Minibinder mutations against a Streptomyces helicase associated domain

A tryptophan in a proline-rich loop marked the site on the target, a helicase associated domain-containing protein from Streptomyces, possibly represented here by a single domain. Every structure and outcome below reflected a computational prediction of the interface, and none was measured in a lab.

Target sequence: MTRLGKRPAPATRTYPASPGIDHARTYAAQHGHLTPDKHTHHNGFPLGQWLGQQRHKARAGTLSTTTAAALTHLNPWWNPPWPYTWHRTWQQYRTTISGNEPLPDTLQHWANAQRSQWSTLHPGQRQLLTTASFAEGWDSPDMKP

Starting minibinder, 63 residues: SKKARKRYKRLEKKYKKEGLLGPLDTAFLIMNPGASLSAFADFMEAAHKWLLKNGRKAEDEDD

Predicted complex (target, then binder):
Amino acid sequence: MTRLGKRPAPATRTYPASPGIDHARTYAAQHGHLTPDKHTHHNGFPLGQWLGQQRHKARAGTLSTTTAAALTHLNPWWNPPWPYTWHRTWQQYRTTISGNEPLPDTLQHWANAQRSQWSTLHPGQRQLLTTASFAEGWDSPDMKP
Amino acid sequence: SKKARKRYKRLEKKYKKEGLLGPLDTAFLIMNPGASLSAFADFMEAAHKWLLKNGRKAEDEDD
Repeated sequence: MTRLGKRPAPATRTYPASPGIDHARTYAAQHGHLTPDKHTHHNGFPLGQWLGQQRHKARAGTLSTTTAAALTHLNPWWNPPWPYTWHRTWQQYRTTISGNEPLPDTLQHWANAQRSQWSTLHPGQRQLLTTASFAEGWDSPDMKP
Repeated sequence: SKKARKRYKRLEKKYKKEGLLGPLDTAFLIMNPGASLSAFADFMEAAHKWLLKNGRKAEDEDD
């Protein structure tokens, strides 16, 4: 099977320096995501608000391709095509499972809903859930053929 | 595989026209290093089907 080798994706291209990108880079390295709460500051910079502005521009078609590529390379789902609240709940779920802690009832109900709605999920959502399952014991009968 | 490469190229052309390829391609590669062309094509088709059913559903963001 031929692998996707290196596509002409802009992964190695230079992008302009900016305070937002610099803060996003450090934040993503520290936290493993780029979906902070909108009130989040990083070293005094209003990173949560700044990222929200970039997502708004992306949806309006006014975000430069250079900035969009830079953010995507820092974290592939900084601007998820599915609801932002879903993605933040996923981060809570992943953190709880990684810490080997029992899921609160709200996260348990949320996880059960994802299993019941599996066929309606974006394939990226499925991969995020499957990755947690592989590492943390996800078990869903609805995923079996 | 010749079959997988042909399928990938067809989907690549289709989704490039629709503006979906760059971010989706990058996200898939980061999540699935070493994935086959067939696996990527499956992902692209499923993401496209999702978009057709859901449109732009990321309207409930933190703003």

The binder's second helix lay against that tryptophan, target Trp77, its third helix against target Pro123, and its acidic tail near target Arg55 and Tyr84. Each step mutated the incumbent, the best design so far. Mutated residues always belonged to the binder, and their contact partners to the target.

Step 1 was L24F+A47S. Leu24, in the second helix, had grazed target Trp77 and His122, while Ala47, in the third, rested on Pro123. Predicted binding was stronger, and both mutations were kept. In a shifted pose, Phe24 lay against Trp77, Pro80 and Pro81, and Ser47 hydrogen-bonded to His122. Either the fuller ring contact or the small hydroxyl's bond could have helped.

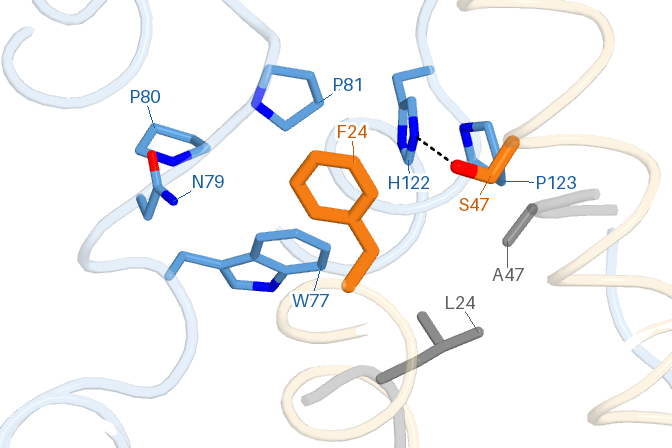
L24F+A47S near target Trp77, Pro81 and His122, with old side chains gray, new ones orange and target residues blue. Throughout, dashed lines are the polar contacts of just the one model drawn; a bond that most other predictions lack is treated as absent in the text.

Step 2, F24A+E61Y, replaced the ring on target Trp77, Pro80 and Pro81 and a tail glutamate lying against Tyr84. Predicted binding was about unchanged, so the incumbent stayed. The binder shifted, with Ala24 still reaching Trp77 and Pro81 and Tyr61 meeting Trp82 and Pro83. Perhaps the phenylalanine was dispensable, or the tyrosine offset its loss.

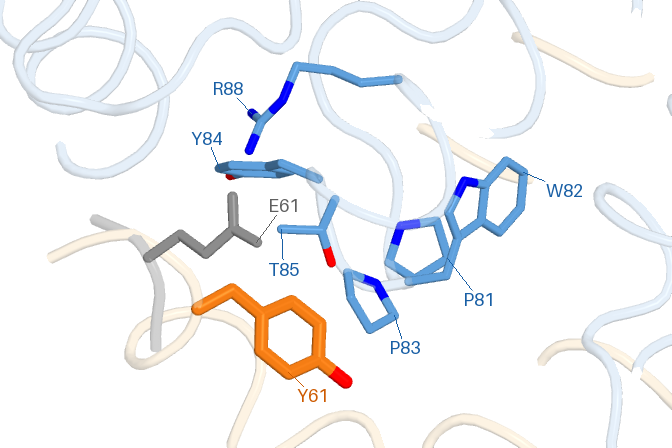
E61Y beside target Trp82, Pro83 and Tyr84.

In step 3, A27V+A58D changed a second-helix alanine on target Pro76 and Trp77 and a tail alanine on Tyr84. The pair was predicted to diminish binding. Val27 kept the same partners and Asp58 formed a salt bridge with Arg59, but the pose moved and binder Phe43 left target His122. Branched valine may have fitted this helical position poorly.

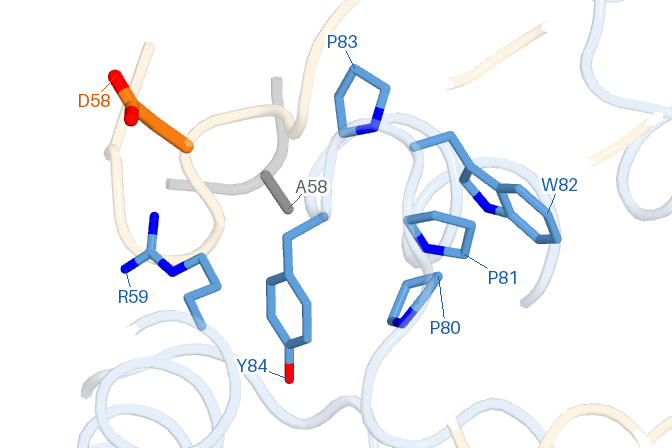
A58D with target Arg59 and Tyr84.

Step 4 tried A27R+A39N. Ala27 sat on target Pro76 and Trp77, whereas Ala39, in the third helix, had no lasting contact. Predicted binding came out weaker. Arg27 retained both partners and Asn39 found none, while binder Phe24 lost target Pro80 and Pro81, suggesting that the long arginine disturbed neighboring packing.

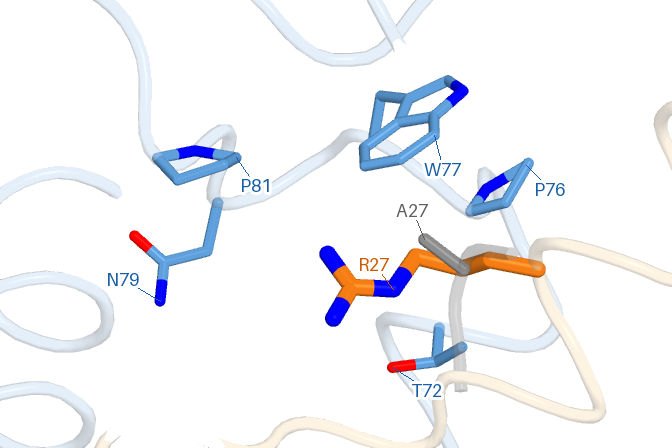
A27R against target Pro76 and Trp77.

Step 5, K14E+S47D, altered a first-helix lysine with no regular partner and the serine bonded to target His122. It was predicted to diminish binding. Glu14 stayed off the interface and Asp47 kept the hydrogen bond, so the contacts explained little, though partly burying a charge may have been costly.

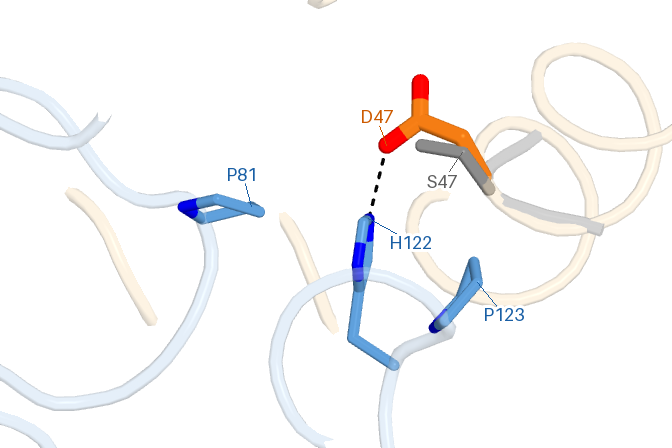
S47D next to target His122 and Pro123.

Step 6 put W50N+L51F in the third helix. Trp50 had lain against target Pro81, Trp82 and His122 and hydrogen-bonded to the Thr120 backbone, while Leu51 brushed Pro81. Predicted binding was far weaker, and the binder could not be placed reliably. Loss of the broad indole ring was the likelier cause, although the mutations were not separated.

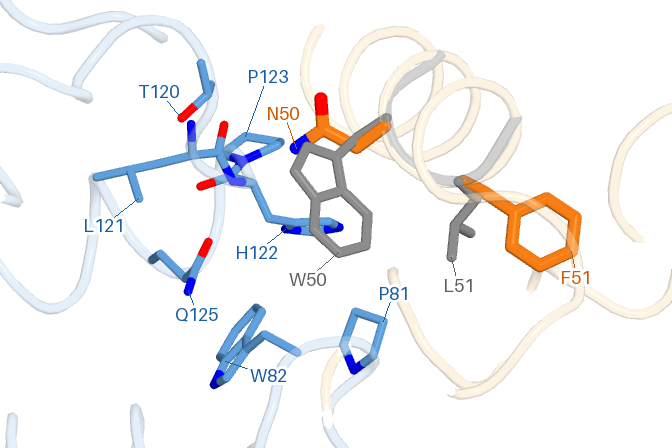
W50N+L51F laid onto the earlier pose, near target Pro81, Trp82 and His122.

Step 7 was F24E+K57P. Phe24 covered target Trp77, Pro80 and Pro81; Lys57, in the tail, touched Pro83 and shared a backbone hydrogen bond with Pro81. The pair was predicted to boost binding and was carried forward. Glu24 still met Trp77 and Pro81, while Pro57 contacted Pro81 and Trp82 and bonded through its backbone to Arg59. With the pose shifted, binder Glu59 hydrogen-bonded to target His56, and binder Asp60 formed a salt bridge with target Arg55. Proline's rigidity may have steered the acidic tail toward this basic patch.

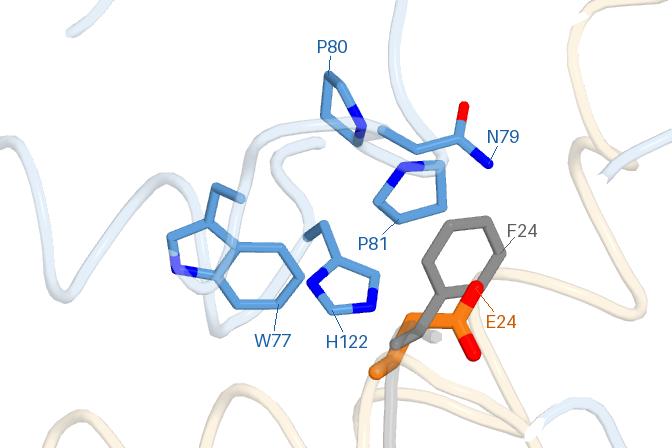
F24E alongside target Trp77, Pro80 and Pro81.

Step 8, L21E+A27N, changed a loop leucine without a stable contact and the alanine on target Pro76 and Trp77. Predicted binding grew stronger, making this the incumbent. Glu21 had no partner, but Asn27 kept both and added a hydrogen bond to the Pro76 backbone. That bond, which valine and arginine had not made, plausibly explained the gain.

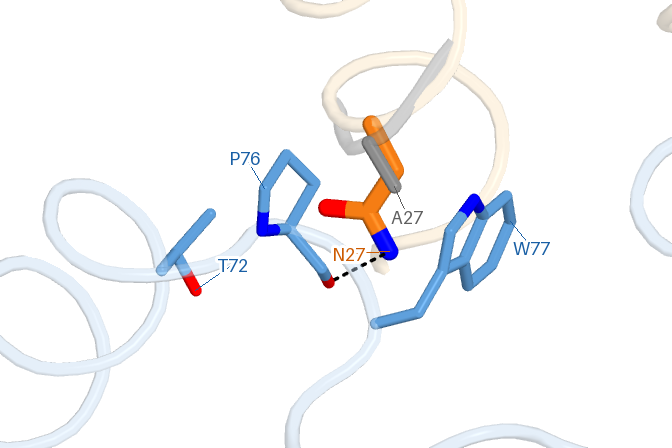
A27N with target Thr72, Pro76 and Trp77.

In step 9, D60N+E61A neutralized two tail residues. Asp60 had salt bridges to target Arg55 and Arg59, and Glu61 lay along Pro83, Tyr84 and Thr85, hydrogen-bonding to the latter two. Predicted binding was weaker. Asn60 only skimmed Lys38, as Ala61 did Tyr84, so the lost carboxylate interactions probably mattered.

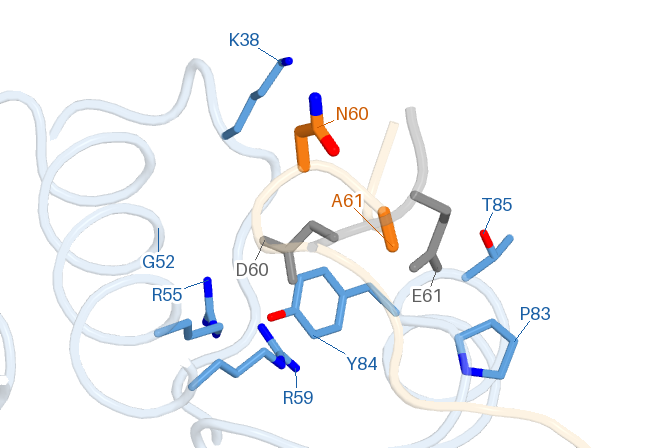
D60N+E61A among target Arg55, Arg59, Tyr84 and Thr85.

Step 10 introduced P57D+A58D, where Pro57 rested on target Arg59 and Pro81 and Ala58 lightly touched His56 and Arg59. This was predicted to diminish binding. Asp57 made backbone hydrogen bonds to Arg59 and Pro81, and Asp58 hardly reached Arg59. The pose shifted and binder Asp60 lost its Arg59 salt bridge, perhaps because the tail had loosened.

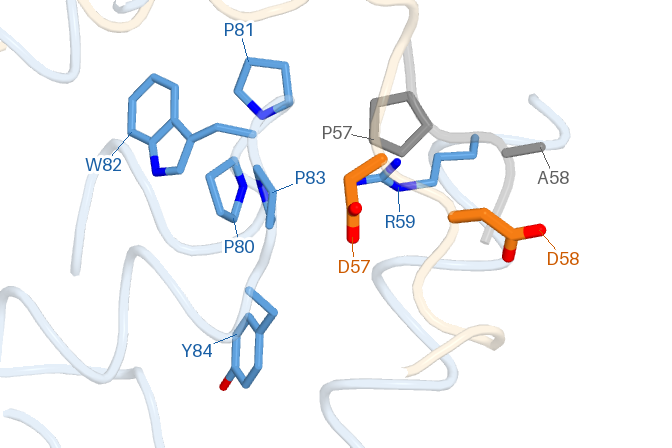
P57D+A58D near target Arg59, Pro81 and Trp82.

Step 11, M31L+W50M, replaced a second-helix methionine on target Pro76 and the tryptophan spanning Pro81, Trp82 and His122. Predicted binding was much weaker, with no dependable placement. As in step 6, suspicion fell on losing Trp50, since methionine offers neither its flat face nor its hydrogen-bond donor.

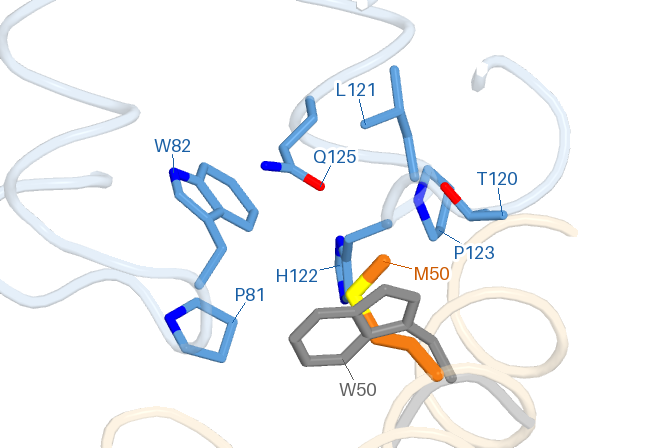
W50M laid onto the earlier pose, beside target Trp82, Thr120 and His122.

Step 12 was E24Y+N32S. Glu24 touched target Trp77 and Pro81, and the loop residue Asn32 hydrogen-bonded to Gln127. The pair was predicted to diminish binding sharply. Ser32 kept the bond, but Tyr24 had no lasting contact, and in the altered pose binder Trp50 lost target Pro81. Tyrosine may not have fitted this arrangement, though phenylalanine's earlier acceptance argued against bulk alone.

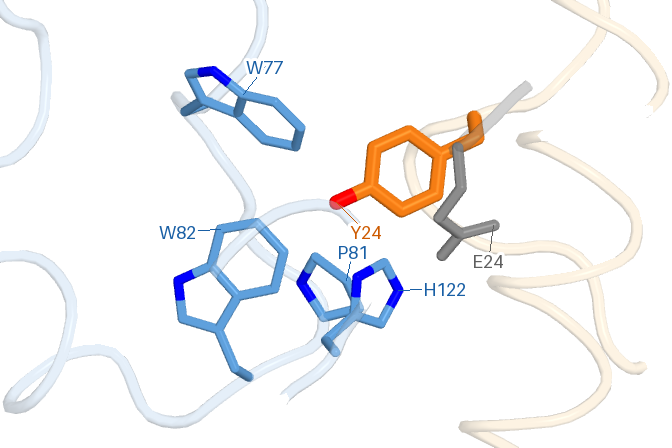
E24Y with target Trp77 and Pro81.

Step 13, M31R+D60E, changed the methionine on target Pro76 and the aspartate paired with Arg55 and Arg59. Predicted binding was far weaker. No trustworthy structure emerged to explain why, but a charge beside nonpolar Pro76 or an overlong acid in the tail could have been responsible.

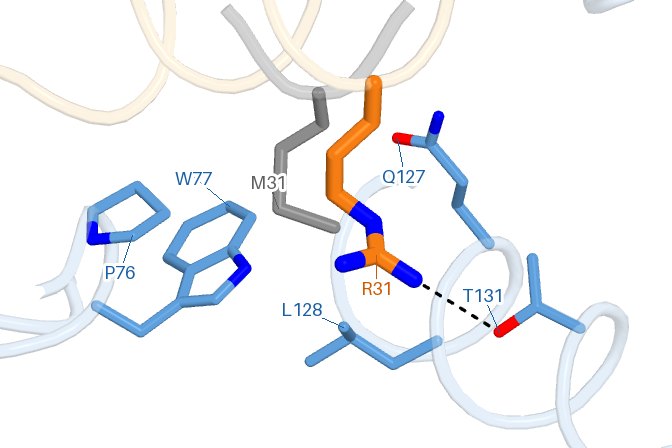
M31R near target Pro76, Trp77 and Leu128.

In step 14, E59D+D60S shortened the glutamate bonded to target His56 and removed the charge facing Arg55 and Arg59. Weaker predicted binding followed. Asp59 preserved the His56 bond while Ser60 lost touch with the target, pointing to the missing salt bridges as the likely cost.

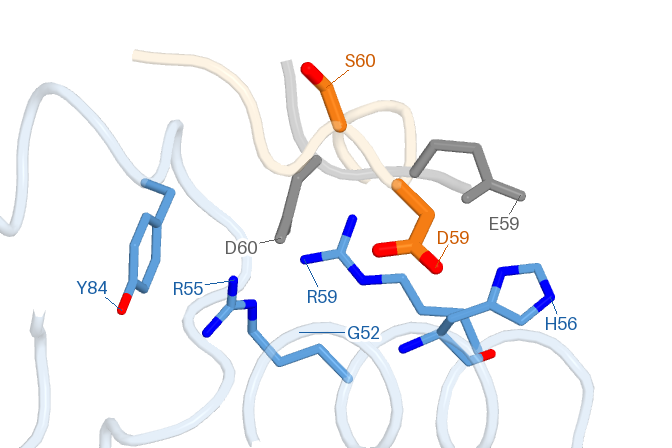
E59D+D60S by target Arg55, His56 and Arg59.

Step 15, S47F+E59D, replaced the residues hydrogen-bonded to target His122 and His56, respectively. It was predicted to diminish binding greatly, and the binder's position became uncertain. Because Asp59 had kept its bond in step 14, crowding of His122 by Phe47 seemed the more probable cause.

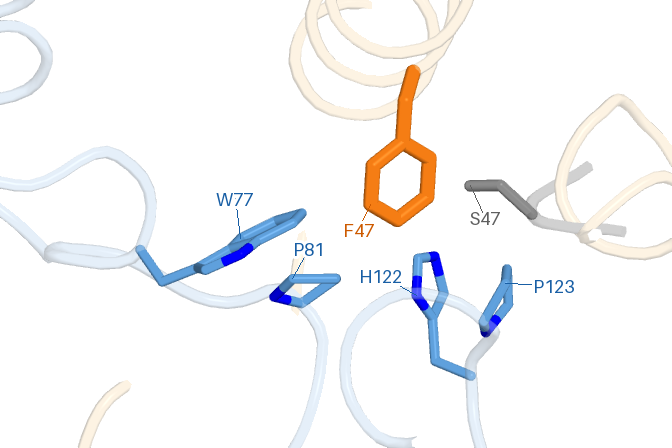
S47F laid onto the earlier pose, near target His122 and Pro123.

Step 16 tried G55A+E61D. Gly55, in the loop after the third helix, grazed target Pro81, and Glu61 hydrogen-bonded to Tyr84 and Thr85. Predicted binding was much weaker. The pose changed, and Asp61 paired with target Arg55 while binder Asp60 lost both salt bridges. Either the shorter acid or the loss of glycine's flexibility may have rerouted the tail.

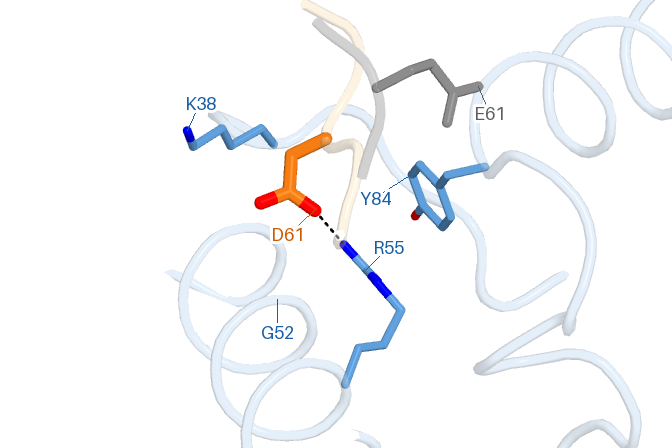
E61D, with the old binder laid onto the new pose, near target Arg55 and Tyr84.

Step 17 was F28Y+F43A. Phe28, in the second helix, brushed target Gln127, and Phe43, in the third, lay across Trp77, His122 and Pro123. The pair was predicted to diminish binding severely. Tyr28 remained marginal, Ala43 lost those contacts, and the binder shifted, taking its Glu24 off target Trp77 and Pro81. Removing the central ring probably left a gap.

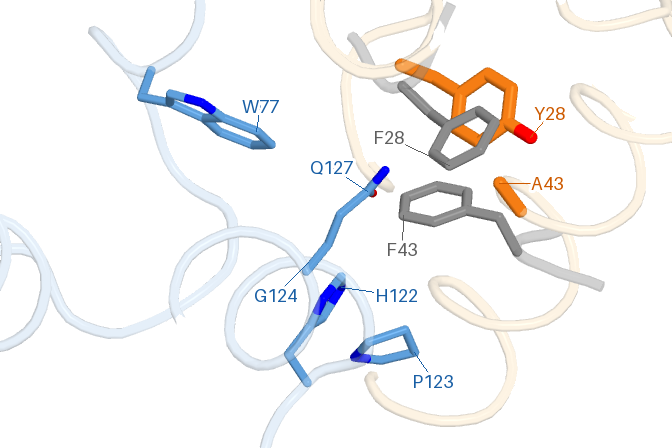
F28Y+F43A with target Trp77, His122, Pro123 and Gln127.

The best design came from step 8 and carried L21E+L24E+A27N+A47S+K57P relative to the start. Its predicted binding was far stronger than the starting design's, and its interface was modelled with confidence.

Final sequence: SKKARKRYKRLEKKYKKEGLEGPEDTNFLIMNPGASLSAFADFMEASHKWLLKNGRPAEDEDD

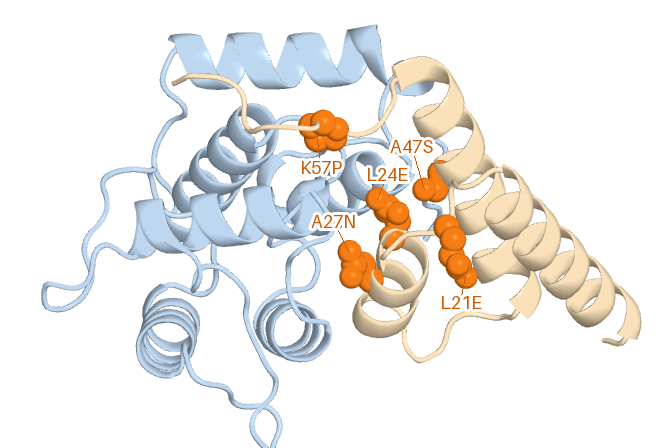
The final complex, with the target pale blue, the binder pale orange and side chains that differ from the start as orange spheres.

The predictions favored an aromatic center with polar contacts around it, though paired mutations left each residue's share an inference. Binder Phe43 and Trp50 together covered target Trp77, Pro81, Trp82, His122 and Pro123, while binder Ile30 and Met31 gave target Pro76 nonpolar neighbors. Compact hydrogen-bonding side chains suited the rim: binder Asn27 for the target's Pro76 backbone, Ser47 for His122 and Asn32 for Gln127. In the tail, the favored arrangement was Pro57 followed by Glu59, Asp60 and Glu61, the acids engaging target His56, the Arg55 and Arg59 pair, and Tyr84 and Thr85, respectively.

The predictions disfavored designs that removed either central aromatic, or that placed tyrosine at binder position 24, valine or arginine at 27, arginine at 31, or aspartate or phenylalanine at 47. They also argued against replacing Pro57 with aspartate, and against neutralizing or resizing the acids at 60 and 61.